The target is a DUF1797 family protein from Bacillaceae, and the binder is an antibody Fv.

Target sequence: MSKVYLEKMLKDLSFYSEVEITHTFSKNKRPLVTVDCYKNTYKLTFIANKNTEIYDNIEDAATAIHNVLNGTLEESTN

Starting design: VH: EVQLVQSGPELKKPGASVKVSCKASGYTLTYDAMNWVRQAPGQGLEWMGWISPYTRRLTYADDFKGRFVFSLDTSVSTAYLQISSLKAEDTAVYYCERDGSENNWGQGTLVTVSS VL: DIQVTQSPSSLSASVGDRVTITCITSTDVSWAMNWYQQKPGKVPKLLISGASYLQPGVPSRFSGSGSGTDFTLTISSLQPEDVATYYCLQQWGFRWTFGQGTKVEIK

This is the structural model for those sequences.
């Protein structure tokens, strides 16, 4: 999934920003990251390690999601 | 390695205020949420809310809306929890926590409120 | 806020026993359940994230299962070093909730 496509999805999800909207991104039927959108706040929850990141713009949020979907969460750090 | 170092224990009377600090050792603010967690003596963990160091956004759990205020001083990489109008039931250990590795909890700050 | 009911509040078992701890949420939280271990005088330690993801360095006797509203932490063969209080944490949406905790002891 390209970053440009992710940006479009997040824009569509946040269009009606007066309600909380949640979407889970999966790879190979395995959930990897959940995005919660509300009033230009994007909360990303990385399912494999519980990490939570808070973004205030679509571009940065989409980059973070893209990296998870196209990279490895099993990073080299302990 | 990331370390969170909290301010020392506090002894307060009812009605006073306290400000607990949580300093992140290291150099860079991140998108990671900073959580505050309370544990009264002999009791379970209570999630109080989170604050985002980078975006400054925050939320509080319902039971912690009011007398509890999160804040940041990014020039010294420090998050703060301020509790006003202290009550005896505020006696607890207060933790800061940042998601990630096993070393992402502060050591806790005991706040004791007694007359 | 989403309510979380954790059971049992305490249990006592023998070394080698299978131990199960349950958390039930008031609304569907999908995969957003985490499990912590806390020993006396220590900070909590994350064991399981996303219902079933075992964290690095956590012994394989620990496992998590469930989705939606019903979640379980299992210790397949209880060891003396597993004496602790265990907490679940639901992480759905913007506001989160710990379970009440389960104190695990050896008979």
């Amino acid at each position: 999934m390209s970053k440009v496509y992710l940006e479009k999805m997040l824009k569509d999800l946040s269009f009606y920003s007066e309600v909380e909207i949640t979407h889970t991104f999966s790879k190979n039927k395995r959930p990897l990251v959940t995005v919660d959108c509300y009033k230009n706040t994007y909360k990303l929850t990385f399912i494999a390690n519980k990490n939570t990141e808070i973004y205030d713009n679509i571009e940065d949020a989409a980059t973070a999601i893209h990296n998870v979907l196209n990279g490895t969460l099993e990073e080299s750090t302990n | 390695e990331v370390q969170l170092v909290q301010s020392g224990p506090e002894l307060k009377k009812p009605g006073a205020s306290v400000k607990v600090s949580c300093k992140a050792s290291g150099y860079t603010l991140t998108y990671d949420a900073m959580n505050w967690v309370r544990q009264a003596p002999g009791q379970g963990l209570e999630w109080m809310g989170w604050i985002s160091p980078y975006t400054r956004r925050l939320t509080y759990a319902d039971d912690f809306k009011g007398r509890f205020v999160f804040s940041l001083d990014t020039s010294v990489s420090t998050a703060y929890l301020q509790i006003s109008s202290l009550k005896a039931e505020d006696t607890a250990v207060y933790y800061c926590e940042r998601d990630g590795s096993e070393n992402n909890w502060g050591q806790g700050t005991l706040v004791t409120v007694s007359s | 806020d989403i309510q979380v009911t954790q059971s049992p509040s305490s249990l006592s078992a023998s070394v080698g026993d299978r131990v199960t701890i349950t958390c039930i949420t008031s609304t569907d939280v999908s995969w957003a359940m985490n499990w912590y271990q806390q020993k006396p005088g220590k900070v909590p330690k994350l064991l399981i994230s996303g219902a079933s993801y075992l964290q690095p360095g956590v012994p394989s006797r620990f496992s998590g299962s469930g989705s939606g509203t019903d979640f379980t932490l299992t210790i397949s063969s209880l060891q003396p070093e597993d004496v602790a209080t265990y907490y679940c944490l639901q992480q759905w949406g913007f506001r989160w909730t710990f379970g009440q905790g389960t104190k695990v002891e050896i008979k």

The site lies mostly on the target's β-strands and adjoining loops. The heavy chain follows the strand from target Lys50 to Tyr55, while the light chain covers the loop at target Ile47 to Asn49 and the surface around target Thr22, Tyr38 and Lys43. Residues are numbered sequentially along each chain, without an antibody numbering scheme. All structures and binding outcomes described here are computational predictions, and none has been measured.

The first variant combines heavy Y31L with light S49L, and its predicted affinity is far lower than that of the starting design. Heavy Tyr31 originally rests against target Glu53 and Tyr55, and light Ser49 hydrogen-bonds to the backbone of target Ile47 to Asn49. Leucine offers neither an aromatic ring nor a hydroxyl, but the variant has no reliable pose to show which loss matters.

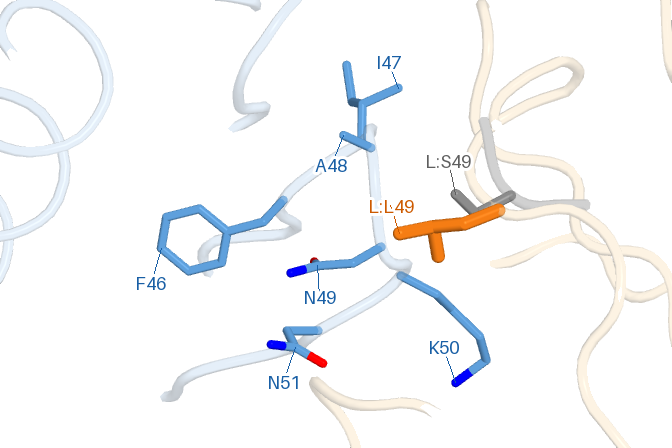
Light S49L overlaid on the earlier pose near target Phe46 to Asn51, with the old side chain gray, the new one orange and target residues blue. Here and below, any dashes link polar atoms that lie close in one sampled model; the description keeps to bonds found in a majority of the models.

Light N34P with light Y53H is predicted to be severely damaging. Light Asn34 lies against target Lys50, and light Tyr53 covers target Ile47 and Ala48 while bonding to the backbone of Pro31. The new complex cannot be placed confidently. Proline may distort the binder's backbone, and histidine may lack the tyrosine's reach.

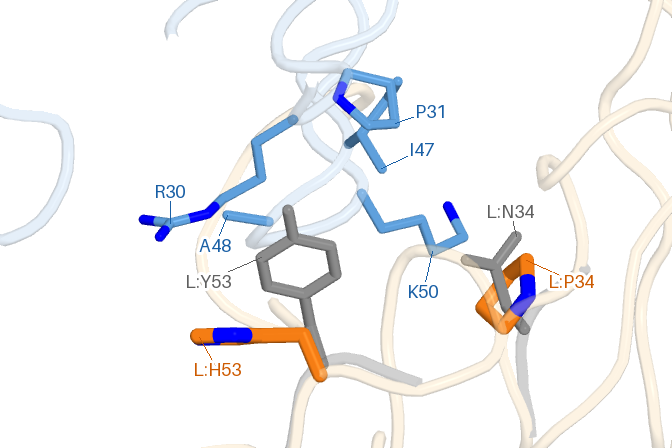
Light Y53H and N34P overlaid on the earlier pose, with target Arg30, Pro31, Ile47, Ala48 and Lys50.

With light G50R and Q91G, predicted binding is greatly reduced. Glycine removes the light Gln91 side chain, which meets target Thr45 and Lys50 and hydrogen-bonds to Thr52. Arginine adds bulk where light Gly50 only grazes target Ile47. Either could be responsible, and no dependable pose emerges.

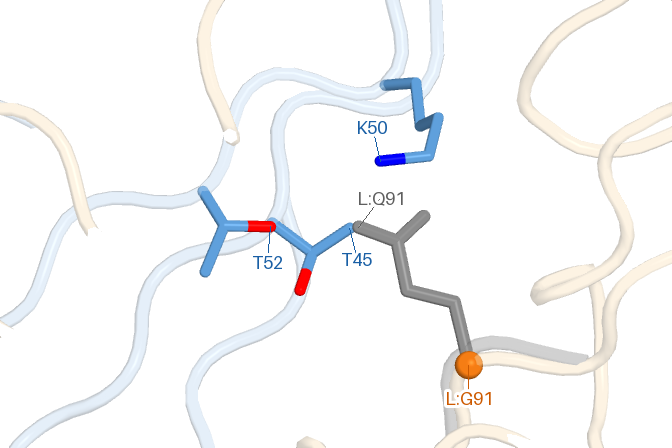
Light Q91G overlaid on the earlier pose, with target Thr45, Lys50 and Thr52.

Pairing heavy Y31W with light F94K is predicted to diminish binding sharply. Light Phe94 occupies a broad patch that includes target Cys37, Tyr38 and Lys43. Lysine would give up that flat packing surface and bring a like charge near target Lys43, while tryptophan may crowd target Tyr55. Both are inferences, since the variant's placement is uncertain.

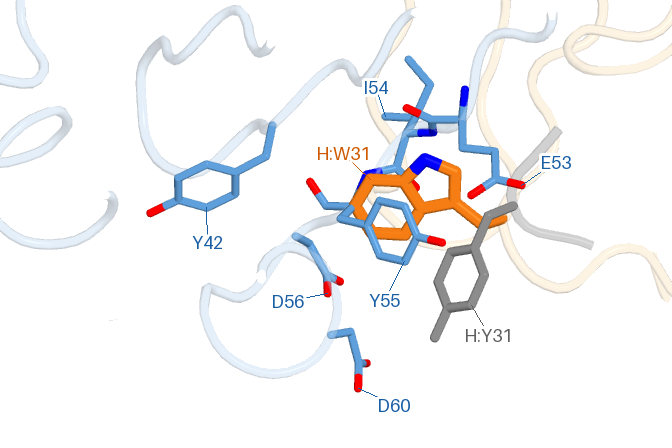
Heavy Y31W overlaid on the earlier pose, with target Tyr42, Glu53 to Asp56 and Asp60.

Heavy D32N and light W92K together are predicted to boost binding. Heavy Asp32 sits near the like-charged target Glu53, whereas the neutral asparagine hydrogen-bonds to target Asn51 and the backbone of Thr52. Light Lys92 leans on target Thr22 as the tryptophan does. Relief of repulsion is a plausible explanation, though neither edit is tested alone. Both are carried forward in the best design so far.

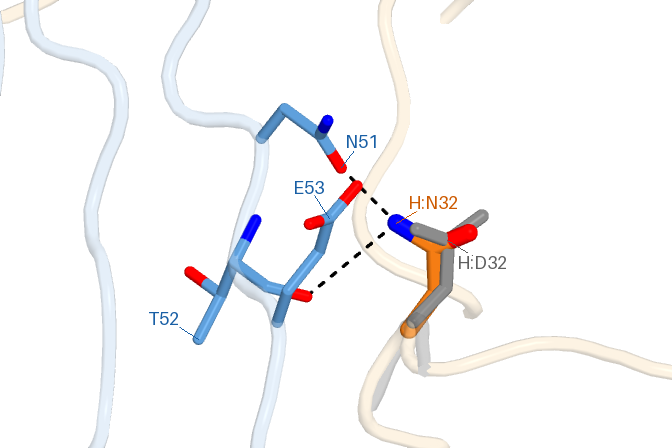
Heavy D32N beside target Asn51, Thr52 and Glu53.

On this new background, heavy Y31P with heavy R57W gives lower predicted affinity. Proline keeps the packing against target Glu53 and Tyr55 and the backbone bond to Ile54. Tryptophan, however, makes only glancing contact where heavy Arg57 hydrogen-bonds to target Thr41 and the backbone of Asn40, suggesting that this spot suits a long hydrogen-bond donor.

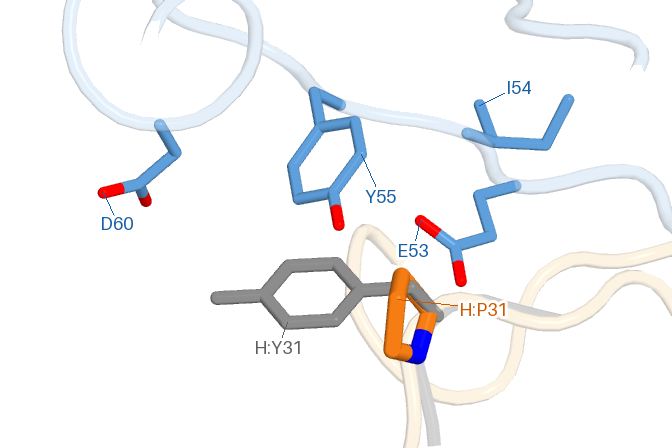
Heavy Y31P with target Glu53, Ile54, Tyr55 and Asp60.

When heavy Y31W accompanies heavy D99L, the modelled interface deteriorates drastically. Heavy Asp99 forms a salt bridge with target Lys50 and a hydrogen bond with Thr52, neither of which a leucine side chain can supply. No credible pose results. Both variants bearing heavy Trp31 fare this way, so the loss cannot be assigned to the aspartate's removal alone.

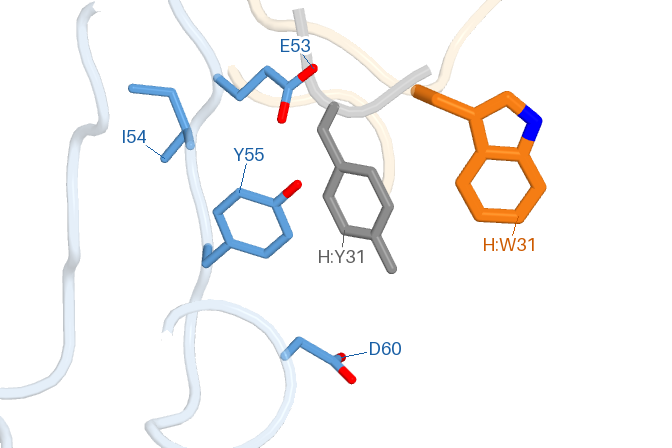
Heavy Y31W overlaid on the earlier pose, with target Glu53, Ile54, Tyr55 and Asp60.

Predicted affinity is much lower with heavy N32K and S52K. Heavy Asn32 bonds to target Asn51 and Thr52, and heavy Ser52 fits against target Ile54. Long, charged lysines may be hard to accommodate so close to the strand, even with target Glu53 nearby, although their contacts cannot be established.

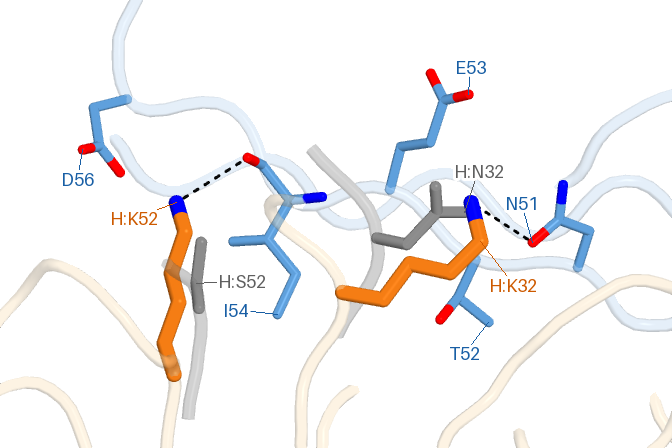
Heavy S52K and N32K with target Asn51 to Ile54 and Asp56.

Light S49G with light G93Y is predicted to be damaging. Glycine loses the hydrogen bonds from light Ser49 to the backbone of target Ile47 and Ala48. Light Tyr93 retains the backbone bonds to target Asp36 and Lys43 and adds packing against Glu20 and Thr22. The added contact apparently fails to offset the loss of the serine, or brings a cost of its own.

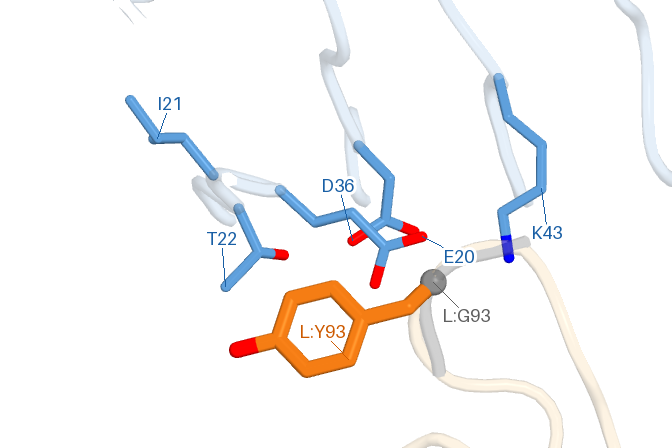
Light G93Y with target Glu20 to Thr22, Asp36 and Lys43.

For light W31F and F94L, predicted binding is reduced. Light Phe31 still meets target Pro31. Light Leu94 keeps target Tyr38 and Lys43 and gains a backbone bond to Glu20, but no longer packs against Asp36, Cys37 or Thr41. Both side chains shrink, and poorer coverage of the target is a likely cause.

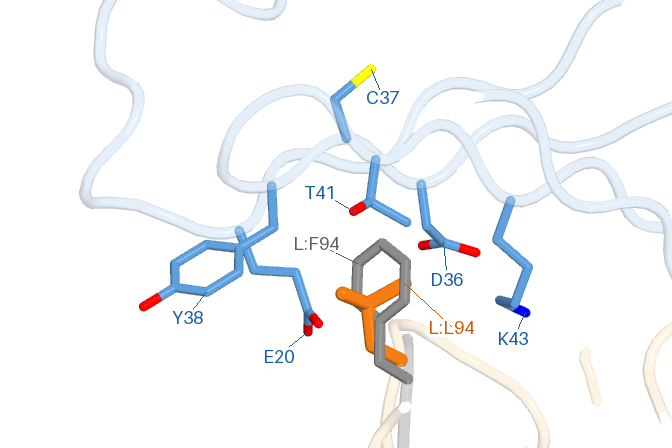
Light F94L with target Glu20, Asp36 to Tyr38, Thr41 and Lys43.

Heavy Y31R and G100S leave predicted binding essentially unchanged. Heavy Arg31 preserves the tyrosine's contacts with target Glu53 to Tyr55 and adds a salt bridge to Asp60, while heavy Ser100 only brushes target Asn49 to Asn51. A new ion pair need not bring a net gain, perhaps because its charges must shed water to meet. The variant is not retained.

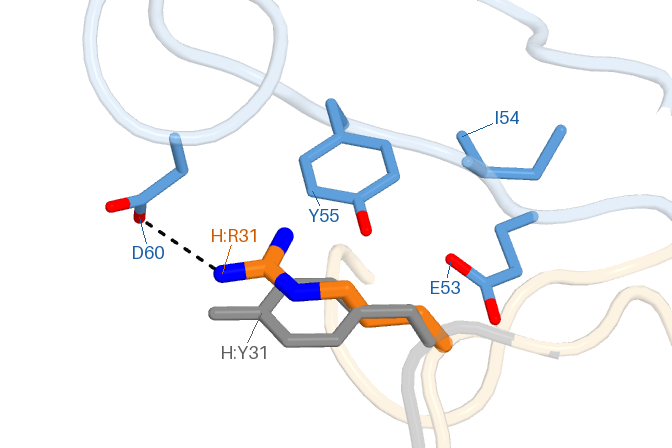
Heavy Y31R with target Glu53, Ile54, Tyr55 and Asp60.

The variant carrying heavy N32H and E97W has far lower predicted affinity. Histidine keeps the bond to the backbone of target Thr52 but loses the one to Asn51, and heavy Tyr31 and Ser52 lose their packing along the same strand. Heavy Trp97, like the glutamate, scarcely reaches target Lys50. The larger rings may shift the heavy chain's seating on the target.

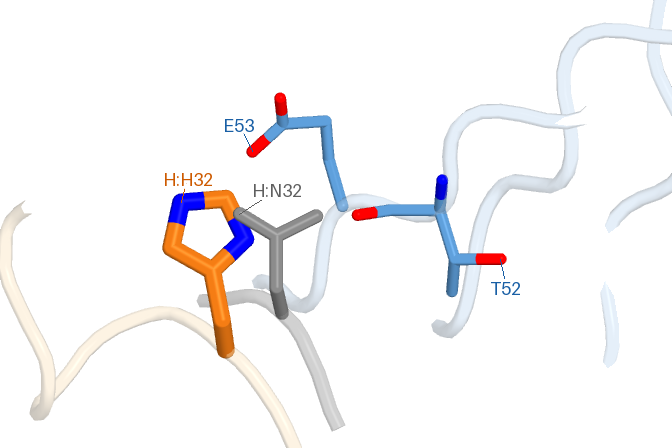
Heavy N32H near target Thr52 and Glu53, with the earlier binder overlaid on the new pose.

Heavy W50Y with light S49I is predicted to diminish binding greatly. Tyrosine offers less surface where heavy Trp50 meets target Ile54, and isoleucine puts a branched hydrocarbon where light Ser49 bonds to the target loop. There is no trustworthy pose, but the leucine, glycine and isoleucine variants all fit a preference for a small hydroxyl at light position 49.

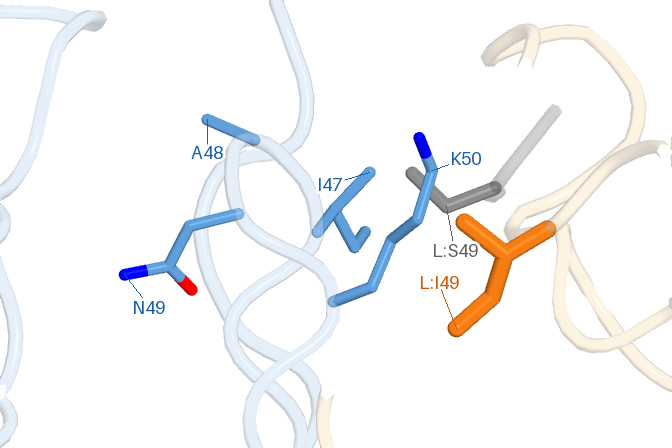
Light S49I with target Ile47, Ala48, Asn49 and Lys50.

With heavy G100S and light A32L, the modelled interface improves. Light Ala32 has no steady partner, whereas leucine extends to target Thr34 and Thr45, whose methyl groups offer nonpolar surface. Heavy Ser100 again makes only marginal contact. Its earlier appearance in a neutral variant points toward the leucine, without proving it responsible. Both edits enter the best design so far.

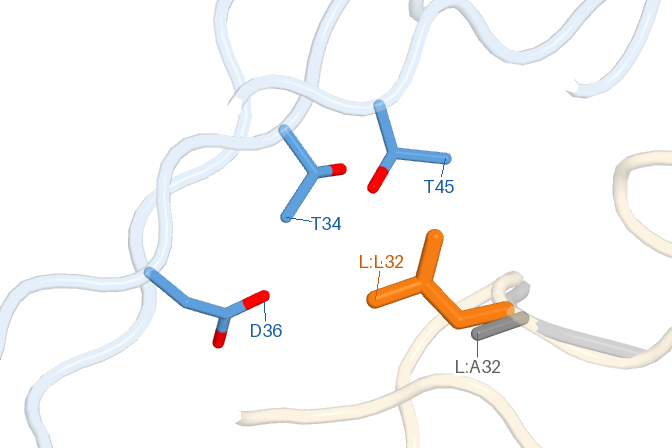
Light A32L with target Thr34, Asp36 and Thr45.

Adding heavy D99S and E102G gives higher predicted affinity. Heavy Ser99 surrenders the salt bridge to target Lys50 but hydrogen-bonds to the backbone of Thr52, and heavy Glu97 takes over the bridge. Heavy Gly102 forms a backbone bond with target Asn49, where the glutamate has no lasting contact. Smaller, uncharged residues may let this loop settle closer to the target's main chain. The pair is carried forward.

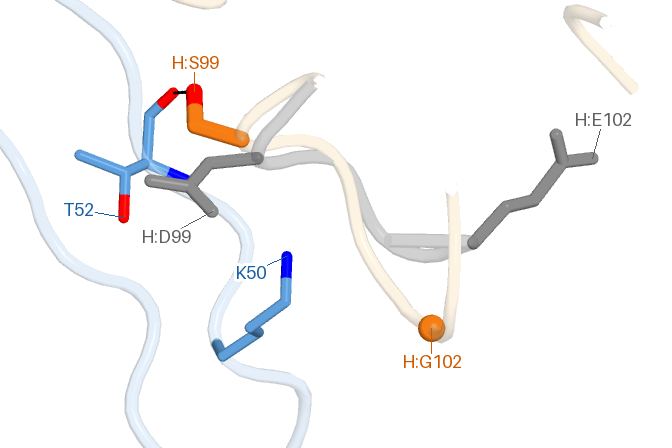
Heavy D99S and E102G with target Lys50 and Thr52.

Heavy S101E with light W31D is predicted to be highly damaging. In the best design so far, heavy Ser101 touches target Asn49, and light Trp31 lies over target Thr24 and Pro31. A small, charged aspartate would be a poor substitute on that largely nonpolar patch, though the variant yields no clear pose and the glutamate may contribute.

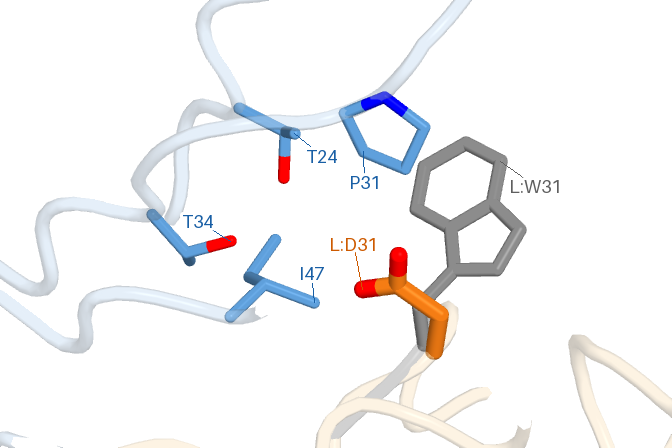
Light W31D overlaid on the earlier pose, with target Thr24, Pro31, Thr34 and Ile47.

After heavy R56G and L58T, predicted binding is reduced. Neither position steadily contacts the target before or after. Their neighbours change, however: heavy Thr55 loses its packing against target Ile54 and Tyr55, and heavy Arg57 loses its bond to the backbone of target Asn40. The original residues may therefore help hold this loop in shape.

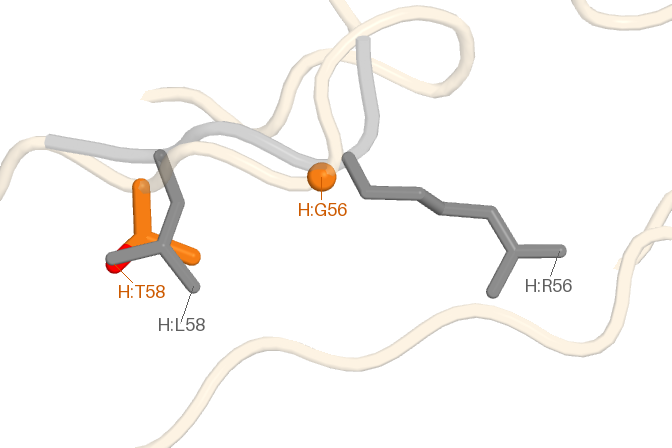
Heavy R56G and L58T, with no target residue close enough to be drawn.

Heavy S101E with light W96P is predicted to be tolerated, with no clear gain or loss. Heavy Glu101 keeps contact with target Asn49 and also reaches Asn51, while proline gives up the packing of light Trp96 against target Lys43 and Thr52. Those contacts may be dispensable, or the effects may cancel. The result also makes light W31D the likelier cause of the earlier loss with heavy S101E. Neither edit is kept.

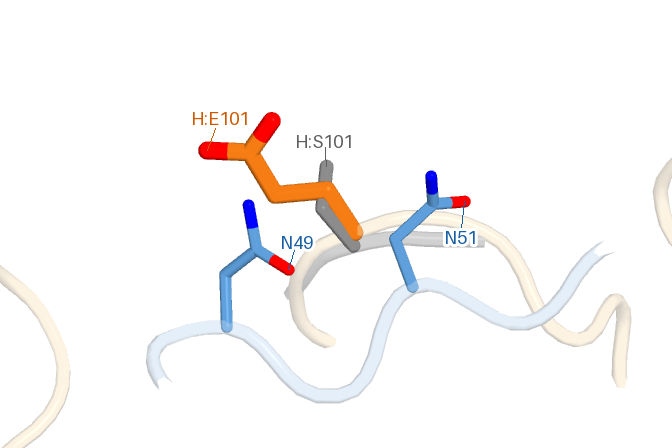
Heavy S101E with target Asn49 and Asn51.

The best design overall carries heavy D32N, D99S, G100S and E102G with light A32L and W92K. Its predicted affinity is far higher than that of the starting design, although confidence in its modelled interface is only moderate.

Final design: VH: EVQLVQSGPELKKPGASVKVSCKASGYTLTYNAMNWVRQAPGQGLEWMGWISPYTRRLTYADDFKGRFVFSLDTSVSTAYLQISSLKAEDTAVYYCERSSSGNNWGQGTLVTVSS VL: DIQVTQSPSSLSASVGDRVTITCITSTDVSWLMNWYQQKPGKVPKLLISGASYLQPGVPSRFSGSGSGTDFTLTISSLQPEDVATYYCLQQKGFRWTFGQGTKVEIK

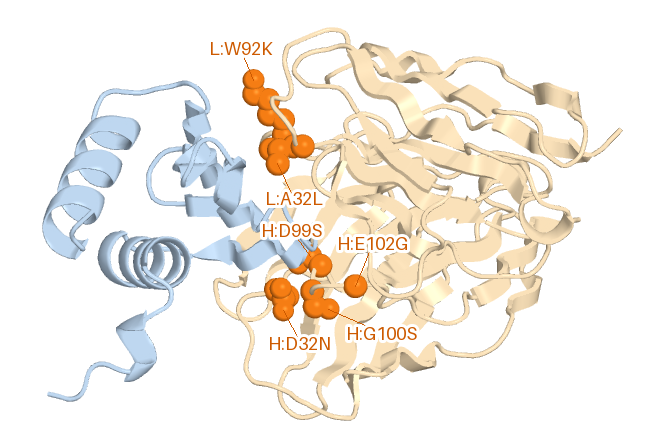
The whole final complex, with the target pale blue, the binder pale orange and side chains that differ from the start as orange spheres.

Against this target, the predictions favor compact residues that hydrogen-bond along the stretch from target Ile47 to Thr52. These are serine at light 49, a neutral asparagine at heavy 32 near target Glu53, and serine and glycine at heavy 99 and 102, with heavy Glu97 answering the charge of target Lys50. Further along, heavy Trp50 and Ser52 cover target Ile54, and heavy Arg57 supplies hydrogen bonds to target Asn40 and Thr41. Heavy 31 appears to accept either tyrosine or arginine against target Glu53 and Tyr55.

Across the rest of the site, the predictions favor larger hydrophobic side chains: light Phe94 against target Tyr38 and Lys43, light Trp31 over target Thr24 and Pro31, and light Leu32 reaching target Thr34 and Thr45. They disfavor charged or smaller replacements for those aromatic residues, loss of the hydroxyl at light 49, charge or bulk at heavy 32, tryptophan at heavy 31, and disturbance of the residues flanking heavy Arg57. Because every variant carries paired edits, each preference for a single position remains an inference.